What makes a minibinder better against the fibrinogen C-terminal domain-containing protein from Cellia?

The residue that catches the eye at this site is a tryptophan, held in a loop of the target with greasy neighbours close by. The target is the fibrinogen C-terminal domain-containing protein from Cellia, and the sequence shown may be only one domain of it. The binder is a 75-residue minibinder. Everything here, structures and outcomes alike, comes from computation, and nothing has been measured.

Target sequence: MTKLKLLDDRITQVAEQVANSRDYQYCSAVPSSGVYKLQSGKPCKKPITVLCDQEYESGGWVVIQYRFNGSTNFYRNWKEYKNGFGNLQGEFWLGLDRIYQLTASQPHELVVLLEDFEGNKTYAKYNEFEIGNEDQNNLNGKYLRGETKEYATGMVWSTFRGFLYSLKSAKMMIRPKCS
Starting binder sequence: MIRIYREGNEIIVEISRDGKEIELRVNADDVNPETAAEIGENLAEDMRKKFGGKERVEEAIGELLAAALLYLANR

Co-folded model of the target and the binder:
Amino acid sequence: MTKLKLLDDRITQVAEQVANSRDYQYCSAVPSSGVYKLQSGKPCKKPITVLCDQEYESGGWVVIQYRFNGSTNFYRNWKEYKNGFGNLQGEFWLGLDRIYQLTASQPHELVVLLEDFEGNKTYAKYNEFEIGNEDQNNLNGKYLRGETKEYATGMVWSTFRGFLYSLKSAKMMIRPKCS
Amino acid sequence: MIRIYREGNEIIVEISRDGKEIELRVNADDVNPETAAEIGENLAEDMRKKFGGKERVEEAIGELLAAALLYLANR
């Protein structure tokens, strides 16, 4: 009995390791919420390690930002915002290279989920979200006619830190749109 | 809808919800950490005023857009 129990435990461990090491293309294919490597949408690109959320509204979400206790400093330079920072086991920013890679090849939707300390939950959802480089689309350009005005000021990102003091958590996620 | 993309030396931000739109063009040369943060905060305020959304949700989106502005400005 004891030897059979030990063997059964090892088989279970190996099965879990194999499941966690599988190549997934989308968070919708993973067995549960957790950290997974996703195969990129472009040829010869490295896999993207992400936190998948399978519990919110039919699952399939890639978490791109997660904030809940202020332990990670979000006042970072552009190289850090490009590459990502923090820890997928805690607070993090996924990185714009990864977000761009995910959204450039197919449409995604965006959800922002907030919870306050009283348990109230609010959200905003946008049915199309894209960060793109449209240099090739000048001929297709939907020309925006808005006026832009910009002044250099001493504005610091610390104003976004006050965001967390009023909220229990804030989570941003993207998911491919399926027809 | 949220789209942010670069056209030549301009960065375009398009936001639409419930038939209302916010549109912004920024010269990439004018984008640095301070100006990107200011633009993101102004976009959040514009979204709150125009869409009537939740006050904290728009701040989160503004931060995302500030990061995207810096990203596109340095490509």

That tryptophan is the target's Trp93, and in the starting model the binder's Leu64 rests against it. Leu64 belongs to the binder's helix 2, which also reaches the target's Val112, Tyr126, Phe163 and Tyr100. Beside the helix, the binder's strand 1 pairs backbone to backbone with the target strand from Glu128 to Gly132 and on to Glu134. Each candidate below is one swap made on the incumbent, meaning the best design so far.

1. Variant R25I is predicted to behave as a binder equivalent to the incumbent, which stays as it is. Position 25 is on the binder's strand 3, at the side of the interface. Arg25 lies against the target's Tyr143 and Thr148, while Ile25 only grazes Lys149. Elsewhere, the binder's Tyr5 picks up Asn133. The arginine's contacts are probably worth little, since losing them costs nothing visible.

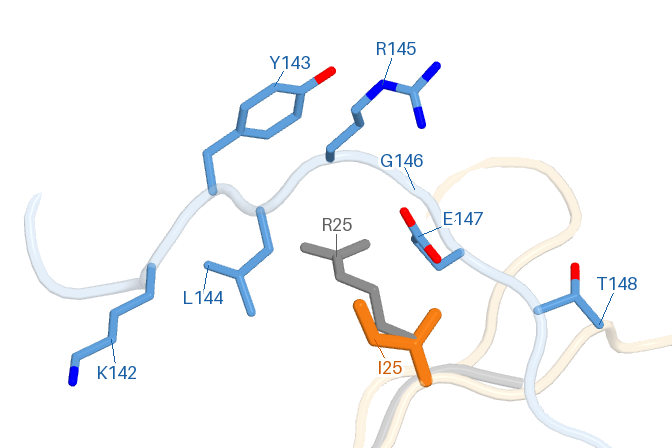
Close-up of R25I, with the old side chain in gray, the new one in orange and the target's Lys142, Tyr143, Leu144, Arg145, Gly146, Glu147 and Thr148 in blue. Dashes in these pictures mark polar contacts in a single prediction; a bond that most other predictions lack is treated as absent in the text.

2. Our model estimates that E7D does not change binding, so the incumbent stays. Position 7 is on strand 1, near an acidic stretch of the target. Glu7 makes only faint contact with Glu134, Asp135, Gly141 and Tyr143, and the shorter Asp7 keeps just a trace of Glu134. The binder's Glu23 also loses its hydrogen bond to the backbone of Gly146. Both side chains carry a negative charge, which may be why the swap changes so little.

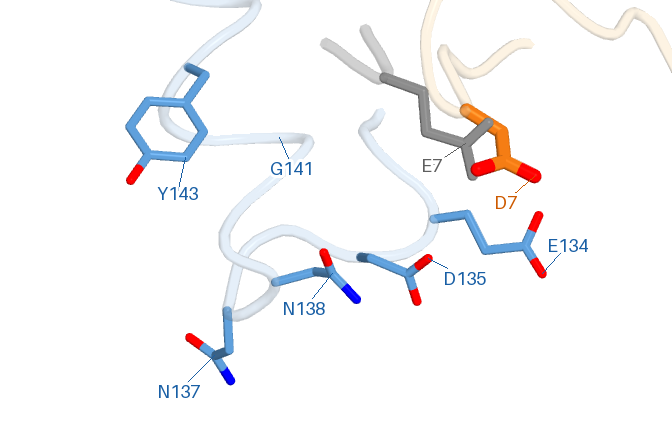
Close-up of E7D with the target's Glu134, Asp135, Asn137, Asn138, Gly141 and Tyr143.

3. Assessed computationally, V57M performs like the incumbent, which is kept. Position 57 is on helix 2, facing the target's strands. Val57 sits against Val112, Leu114, Tyr123 and Ala124, and Met57 holds all four and adds Thr122. Away from the swap, Glu23 loses its hydrogen bond to the backbone of Gly146 and Arg25 loses Thr148. One hydrophobic side chain replaces another, so a similar result is plausible.

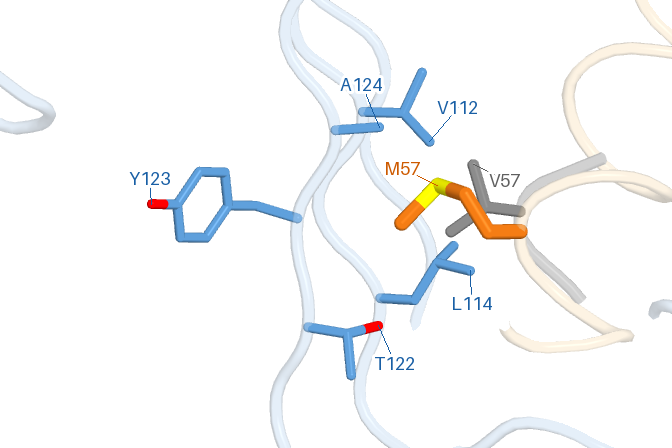
Close-up of V57M with the target's Val112, Leu114, Thr122, Tyr123 and Ala124.

4. Variant I61E is predicted to behave as a badly compromised binder, far below the incumbent, and is dropped. Position 61 is one helical turn along from 57. Ile61 nestles against the target's Val112 and Tyr126. Glu61 stays on Tyr126 and gains a hydrogen bond to it, but loses Val112. The binder's Arg17 also gains a hydrogen bond to Tyr126 and Glu41 reaches Phe160, while Arg6 loses its backbone pairing with Glu134 and Glu23 its bond to the Gly146 backbone. The likely reason is that a charged group suits this greasy spot poorly, and the new hydrogen bonds don't make up for it.

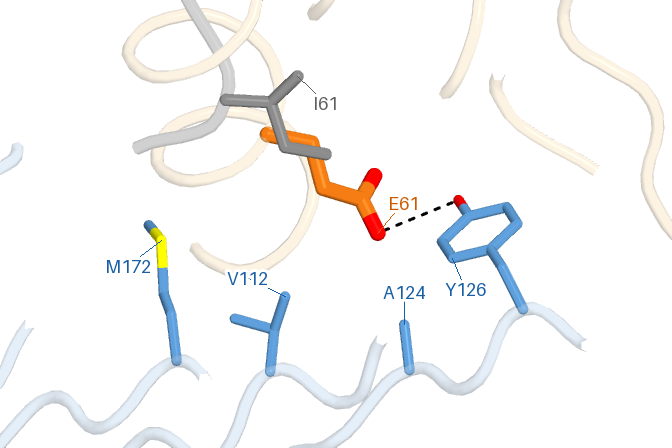
Close-up of I61E with the target's Val112, Ala124, Tyr126 and Met172.

5. Our model estimates that T35K leaves binding unchanged, and the incumbent stays. Position 35 is on helix 1, and neither Thr35 nor Lys35 has a steady contact with the target. The binder does settle a little differently as a whole: Pro33 and Asn74 both reach Tyr151 and Leu64 reaches Leu110, while Glu23 loses the Gly146 backbone, Arg25 loses Thr148 and Glu38 loses Met155. These contacts give no clear reason to prefer either version.

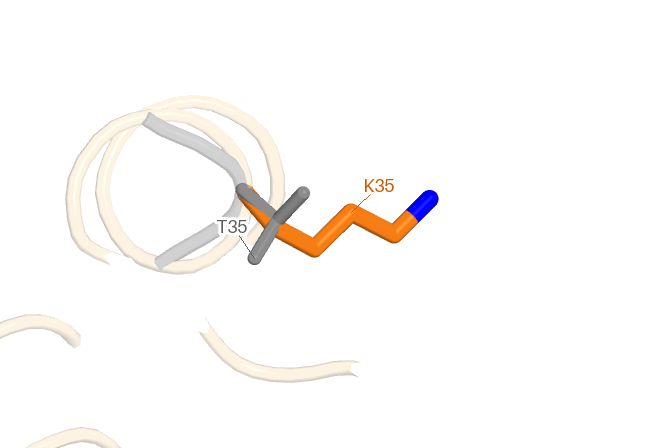
Close-up of T35K, with the old binder laid onto the new pose and no target residue close enough to be drawn.

6. Assessed computationally, A60G underperforms the incumbent and is not carried forward. Position 60 is on helix 2, where Ala60 sits against the target's Phe163. Gly60 has only a passing touch of Phe163 and Met172. Glu23, Arg25 and Glu38 also lose their contacts with the Gly146 backbone, Thr148 and Met155. Glycine has no side chain to offer the phenylalanine, which probably explains at least part of the drop.

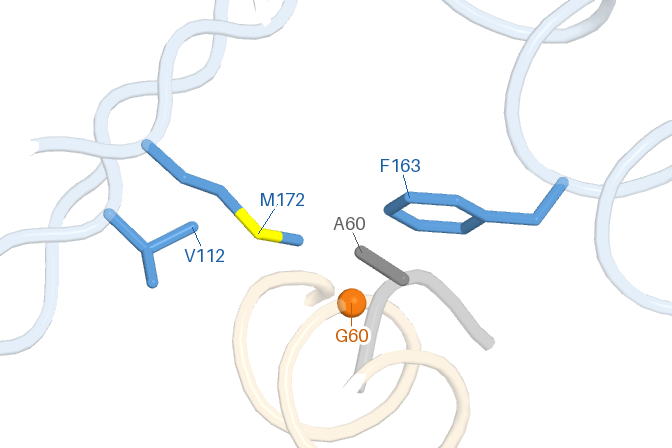
Close-up of A60G with the target's Val112, Phe163 and Met172.

7. Variant L24I is predicted to behave as a binder equivalent to the incumbent, which stays. Position 24 is on strand 3 and has no steady contact with the target, either as leucine or as isoleucine. The binder again shifts slightly overall. Tyr5 gains Asn133, Asn32 gains Tyr151, and the backbone of Val31 forms a hydrogen bond to Tyr151. Glu23, Arg25 and Glu38 lose the same contacts as in the previous candidate. The two side chains are the same size and equally greasy, so a neutral result is no surprise.

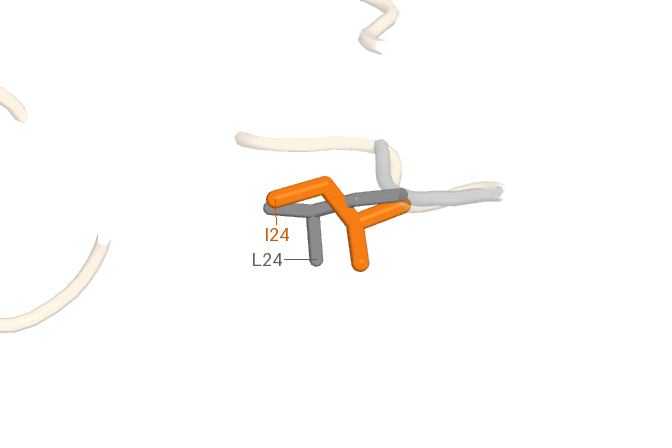
Close-up of L24I, with the old binder laid onto the new pose and no target residue close enough to be drawn.

8. Our model estimates that E14K does not change binding, and the incumbent stays. Position 14 is on strand 2, where Glu14 lies against the target's Leu144. Lys14 has no steady contact at all. Elsewhere, Arg56 gains a salt bridge with Asp116 and Glu41 gains Phe160, while Arg6 loses its backbone pairing with Glu134, Glu23 loses the Gly146 backbone and Arg25 loses Thr148. The Leu144 contact looks dispensable, though the other changes blur the picture.

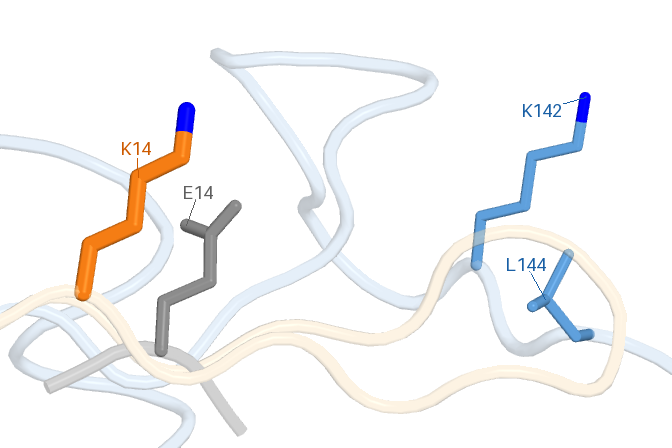
Close-up of E14K with the target's Lys142 and Leu144.

9. Assessed computationally, E7K outperforms the incumbent and becomes the new one. This is position 7 on strand 1 again. Glu7 has its faint contacts with Glu134, Asp135, Gly141 and Tyr143, and Lys7 has no steady contact. Glu23, Arg25 and Glu38 lose the Gly146 backbone, Thr148 and Met155. The contact list therefore doesn't explain the gain. Charge may: lysine takes a negative charge away from the target's acidic Glu134 and Asp135 and puts a positive one nearby, whereas E7D kept the negative charge and gained nothing.

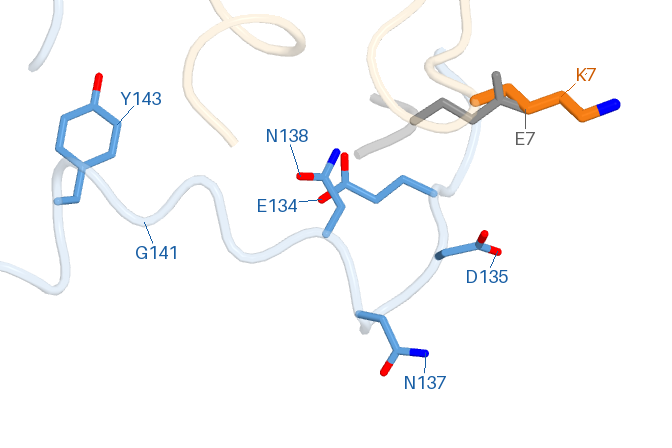
Close-up of E7K with the target's Glu134, Asp135, Asn137, Asn138, Gly141 and Tyr143.

10. Variant A67L, built on E7K, is predicted to behave as an improved binder, so the incumbent is now E7K + A67L. Position 67 is on helix 2, one turn along from Leu64. Ala67 reaches only the target's Leu96. Leu67 keeps that contact and adds Tyr81, Trp93 and Val156. The larger hydrophobic side chain probably covers more of this greasy patch.

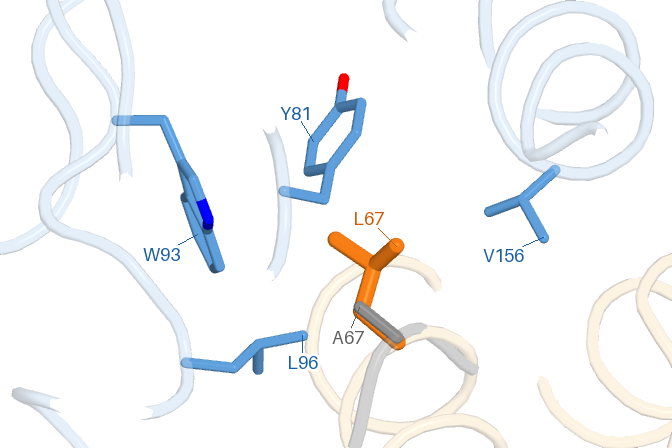
Close-up of A67L with the target's Tyr81, Trp93, Leu96 and Val156.

11. Our model estimates that A37R does not change binding, and the incumbent stays. Position 37 is on helix 1. Ala37 touches the target's Met155, Val156 and Thr159, while Arg37 trades them for Trp157 and Phe160. Around it, Lys7 gains Glu134, Pro33 gains Met155 and Glu63 gains Thr159, while Glu41 loses Thr159. One set of contacts replaces another, which may be why the balance holds.

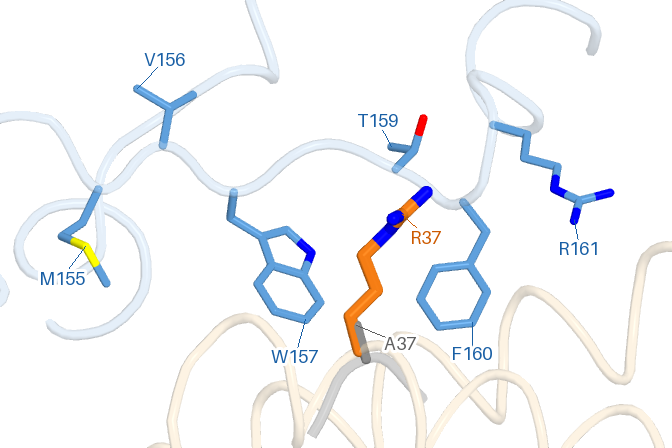
Close-up of A37R with the target's Met155, Val156, Trp157, Thr159, Phe160 and Arg161.

12. Assessed computationally, E41R performs like the incumbent, which is kept. Position 41 is one turn further along helix 1. Glu41 rests on the target's Thr159, and Arg41 moves over to Phe160. Arg56 gains Phe163, while Tyr5 loses Glu134 and Arg6 loses its backbone pairing with Gly132. Reversing the charge seems to matter little here.

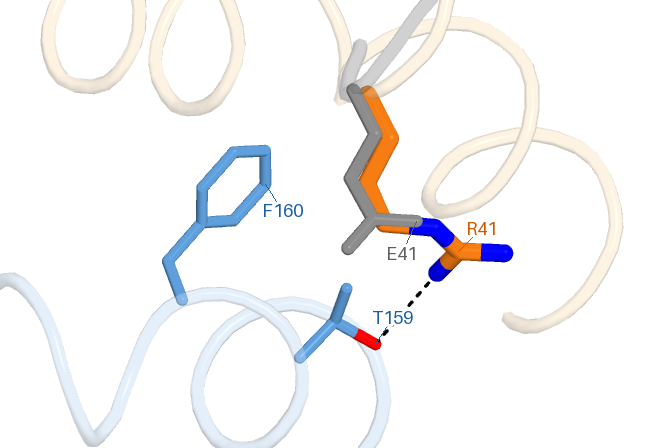
Close-up of E41R with the target's Thr159 and Phe160.

13. Variant I2L is predicted to behave as a binder equivalent to the incumbent, which stays. Position 2 is near the start of strand 1. Ile2 and Leu2 make the same contacts: side chain against the target's Tyr126 and Phe129, backbone paired with Glu128 and Glu130. Arg17 loses Tyr126 and Leu64 loses Trp93. The two residues are equal in size and greasiness, which fits the flat result.

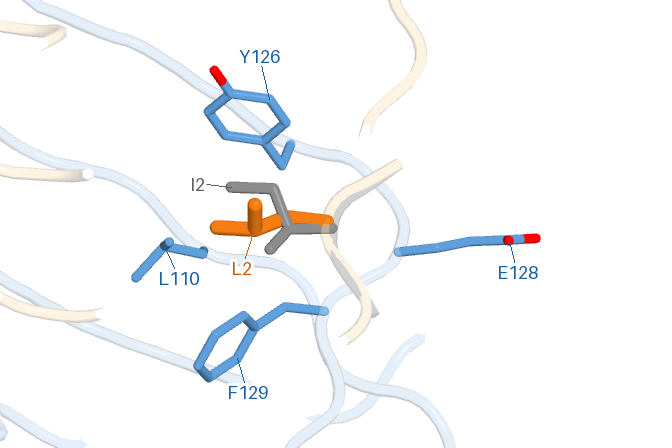
Close-up of I2L with the target's Leu110, Tyr126, Glu128 and Phe129.

14. Our model estimates that N74D leaves binding unchanged, and the incumbent stays. Position 74 is near the end of helix 2. Asn74 lies against the target's Tyr151, and Asp74 keeps that contact while adding a salt bridge with Lys82. The new charge pair brings no visible benefit, perhaps because both charges must give up some water to form it.

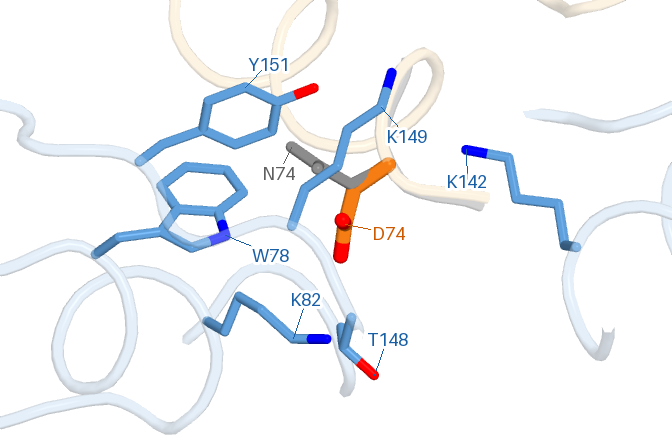
Close-up of N74D with the target's Trp78, Lys82, Lys142, Thr148, Lys149 and Tyr151.

15. Assessed computationally, L64N falls far below the incumbent and is dropped. Position 64 is on helix 2, facing the tryptophan from the opening. Leu64 sits among the target's Trp93, Leu110 and Phe129. Asn64 keeps Trp93 and picks up Met172, but loses Leu110 and Phe129. Lys7 gains Glu134 and Arg56 gains Phe163, while Tyr5 loses Glu134. A polar side chain is probably a poor match for such greasy surroundings.

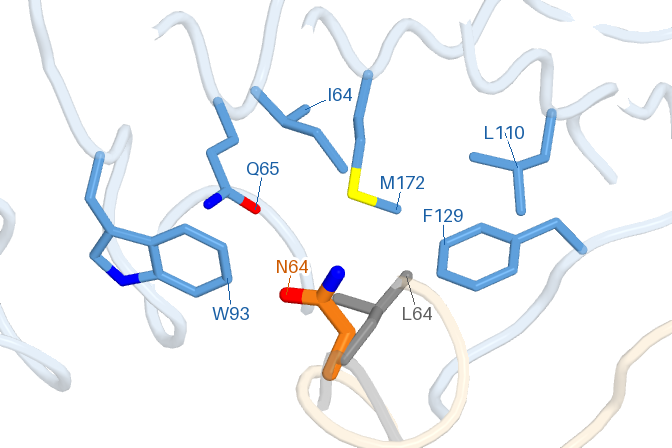
Close-up of L64N with the target's Ile64, Gln65, Trp93, Leu110, Phe129 and Met172.

16. Variant P33E is predicted to behave as a binder equivalent to the incumbent, which stays. Position 33 is at the start of helix 1. Pro33 leans on the target's Tyr151 and Ala152. Glu33 gives those up, and its backbone forms a hydrogen bond to Trp157. Arg56 gains Phe163, while Arg6 loses its backbone pairing with Gly132, Lys54 loses Thr122 and Leu64 loses Trp93. With gains and losses this scattered, the contacts don't single out a reason.

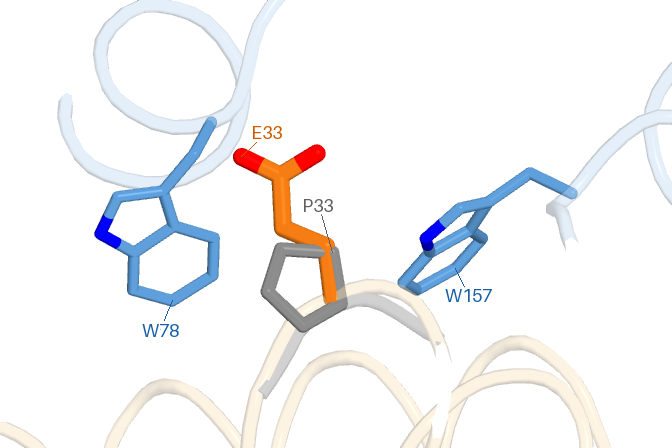
Close-up of P33E, with the old binder laid onto the new pose and the target's Trp78 and Trp157 drawn.

The best design overall is E7K + A67L, predicted to bind better than the starting binder.

Final binder sequence: MIRIYRKGNEIIVEISRDGKEIELRVNADDVNPETAAEIGENLAEDMRKKFGGKERVEEAIGELLALALLYLANR

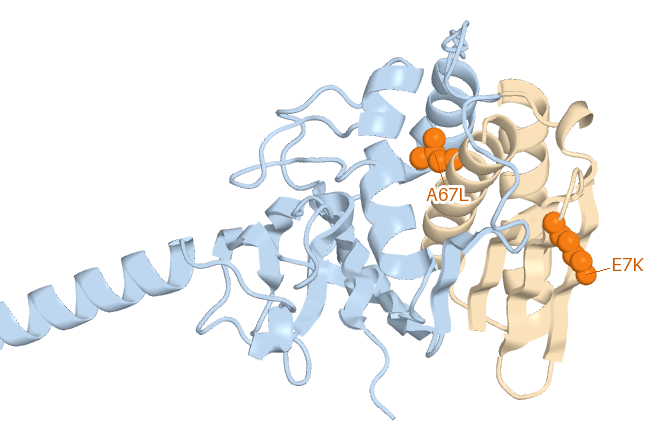
The whole final complex, with the target in pale blue, the binder in pale orange and the side chains that differ from the start as orange spheres.

So what does this target want from a binder? Above all, the predictions favor a greasy face on helix 2. Position 64 needs a hydrophobic side chain for Trp93, Leu110 and Phe129, and position 61 needs one beside Tyr126; a polar or charged residue at either is predicted to cost a lot. Position 60 wants at least alanine's small side chain against Phe163. Position 67 rewards a larger hydrophobic one that spans Tyr81, Trp93, Leu96 and Val156. Position 57 accepts valine or methionine.

Strand 1 supplies the backbone pairing with the target's edge, and position 2 accepts isoleucine or leucine. At position 7, lysine is favored over glutamate or aspartate, so negative charge near Glu134 and Asp135 is best avoided, though the charge explanation remains an inference. Tyr71, which reaches Tyr100 and hydrogen-bonds to Asp97, looks important in the model, but no swap tests it.

Positions 14, 24, 25, 33, 35, 37, 41 and 74 tolerate the swaps tried. A new hydrogen bond or salt bridge is no guarantee of a gain, as I61E and N74D show. On these predictions, filling the greasy patch well is a better bet than adding polar contacts at its rim.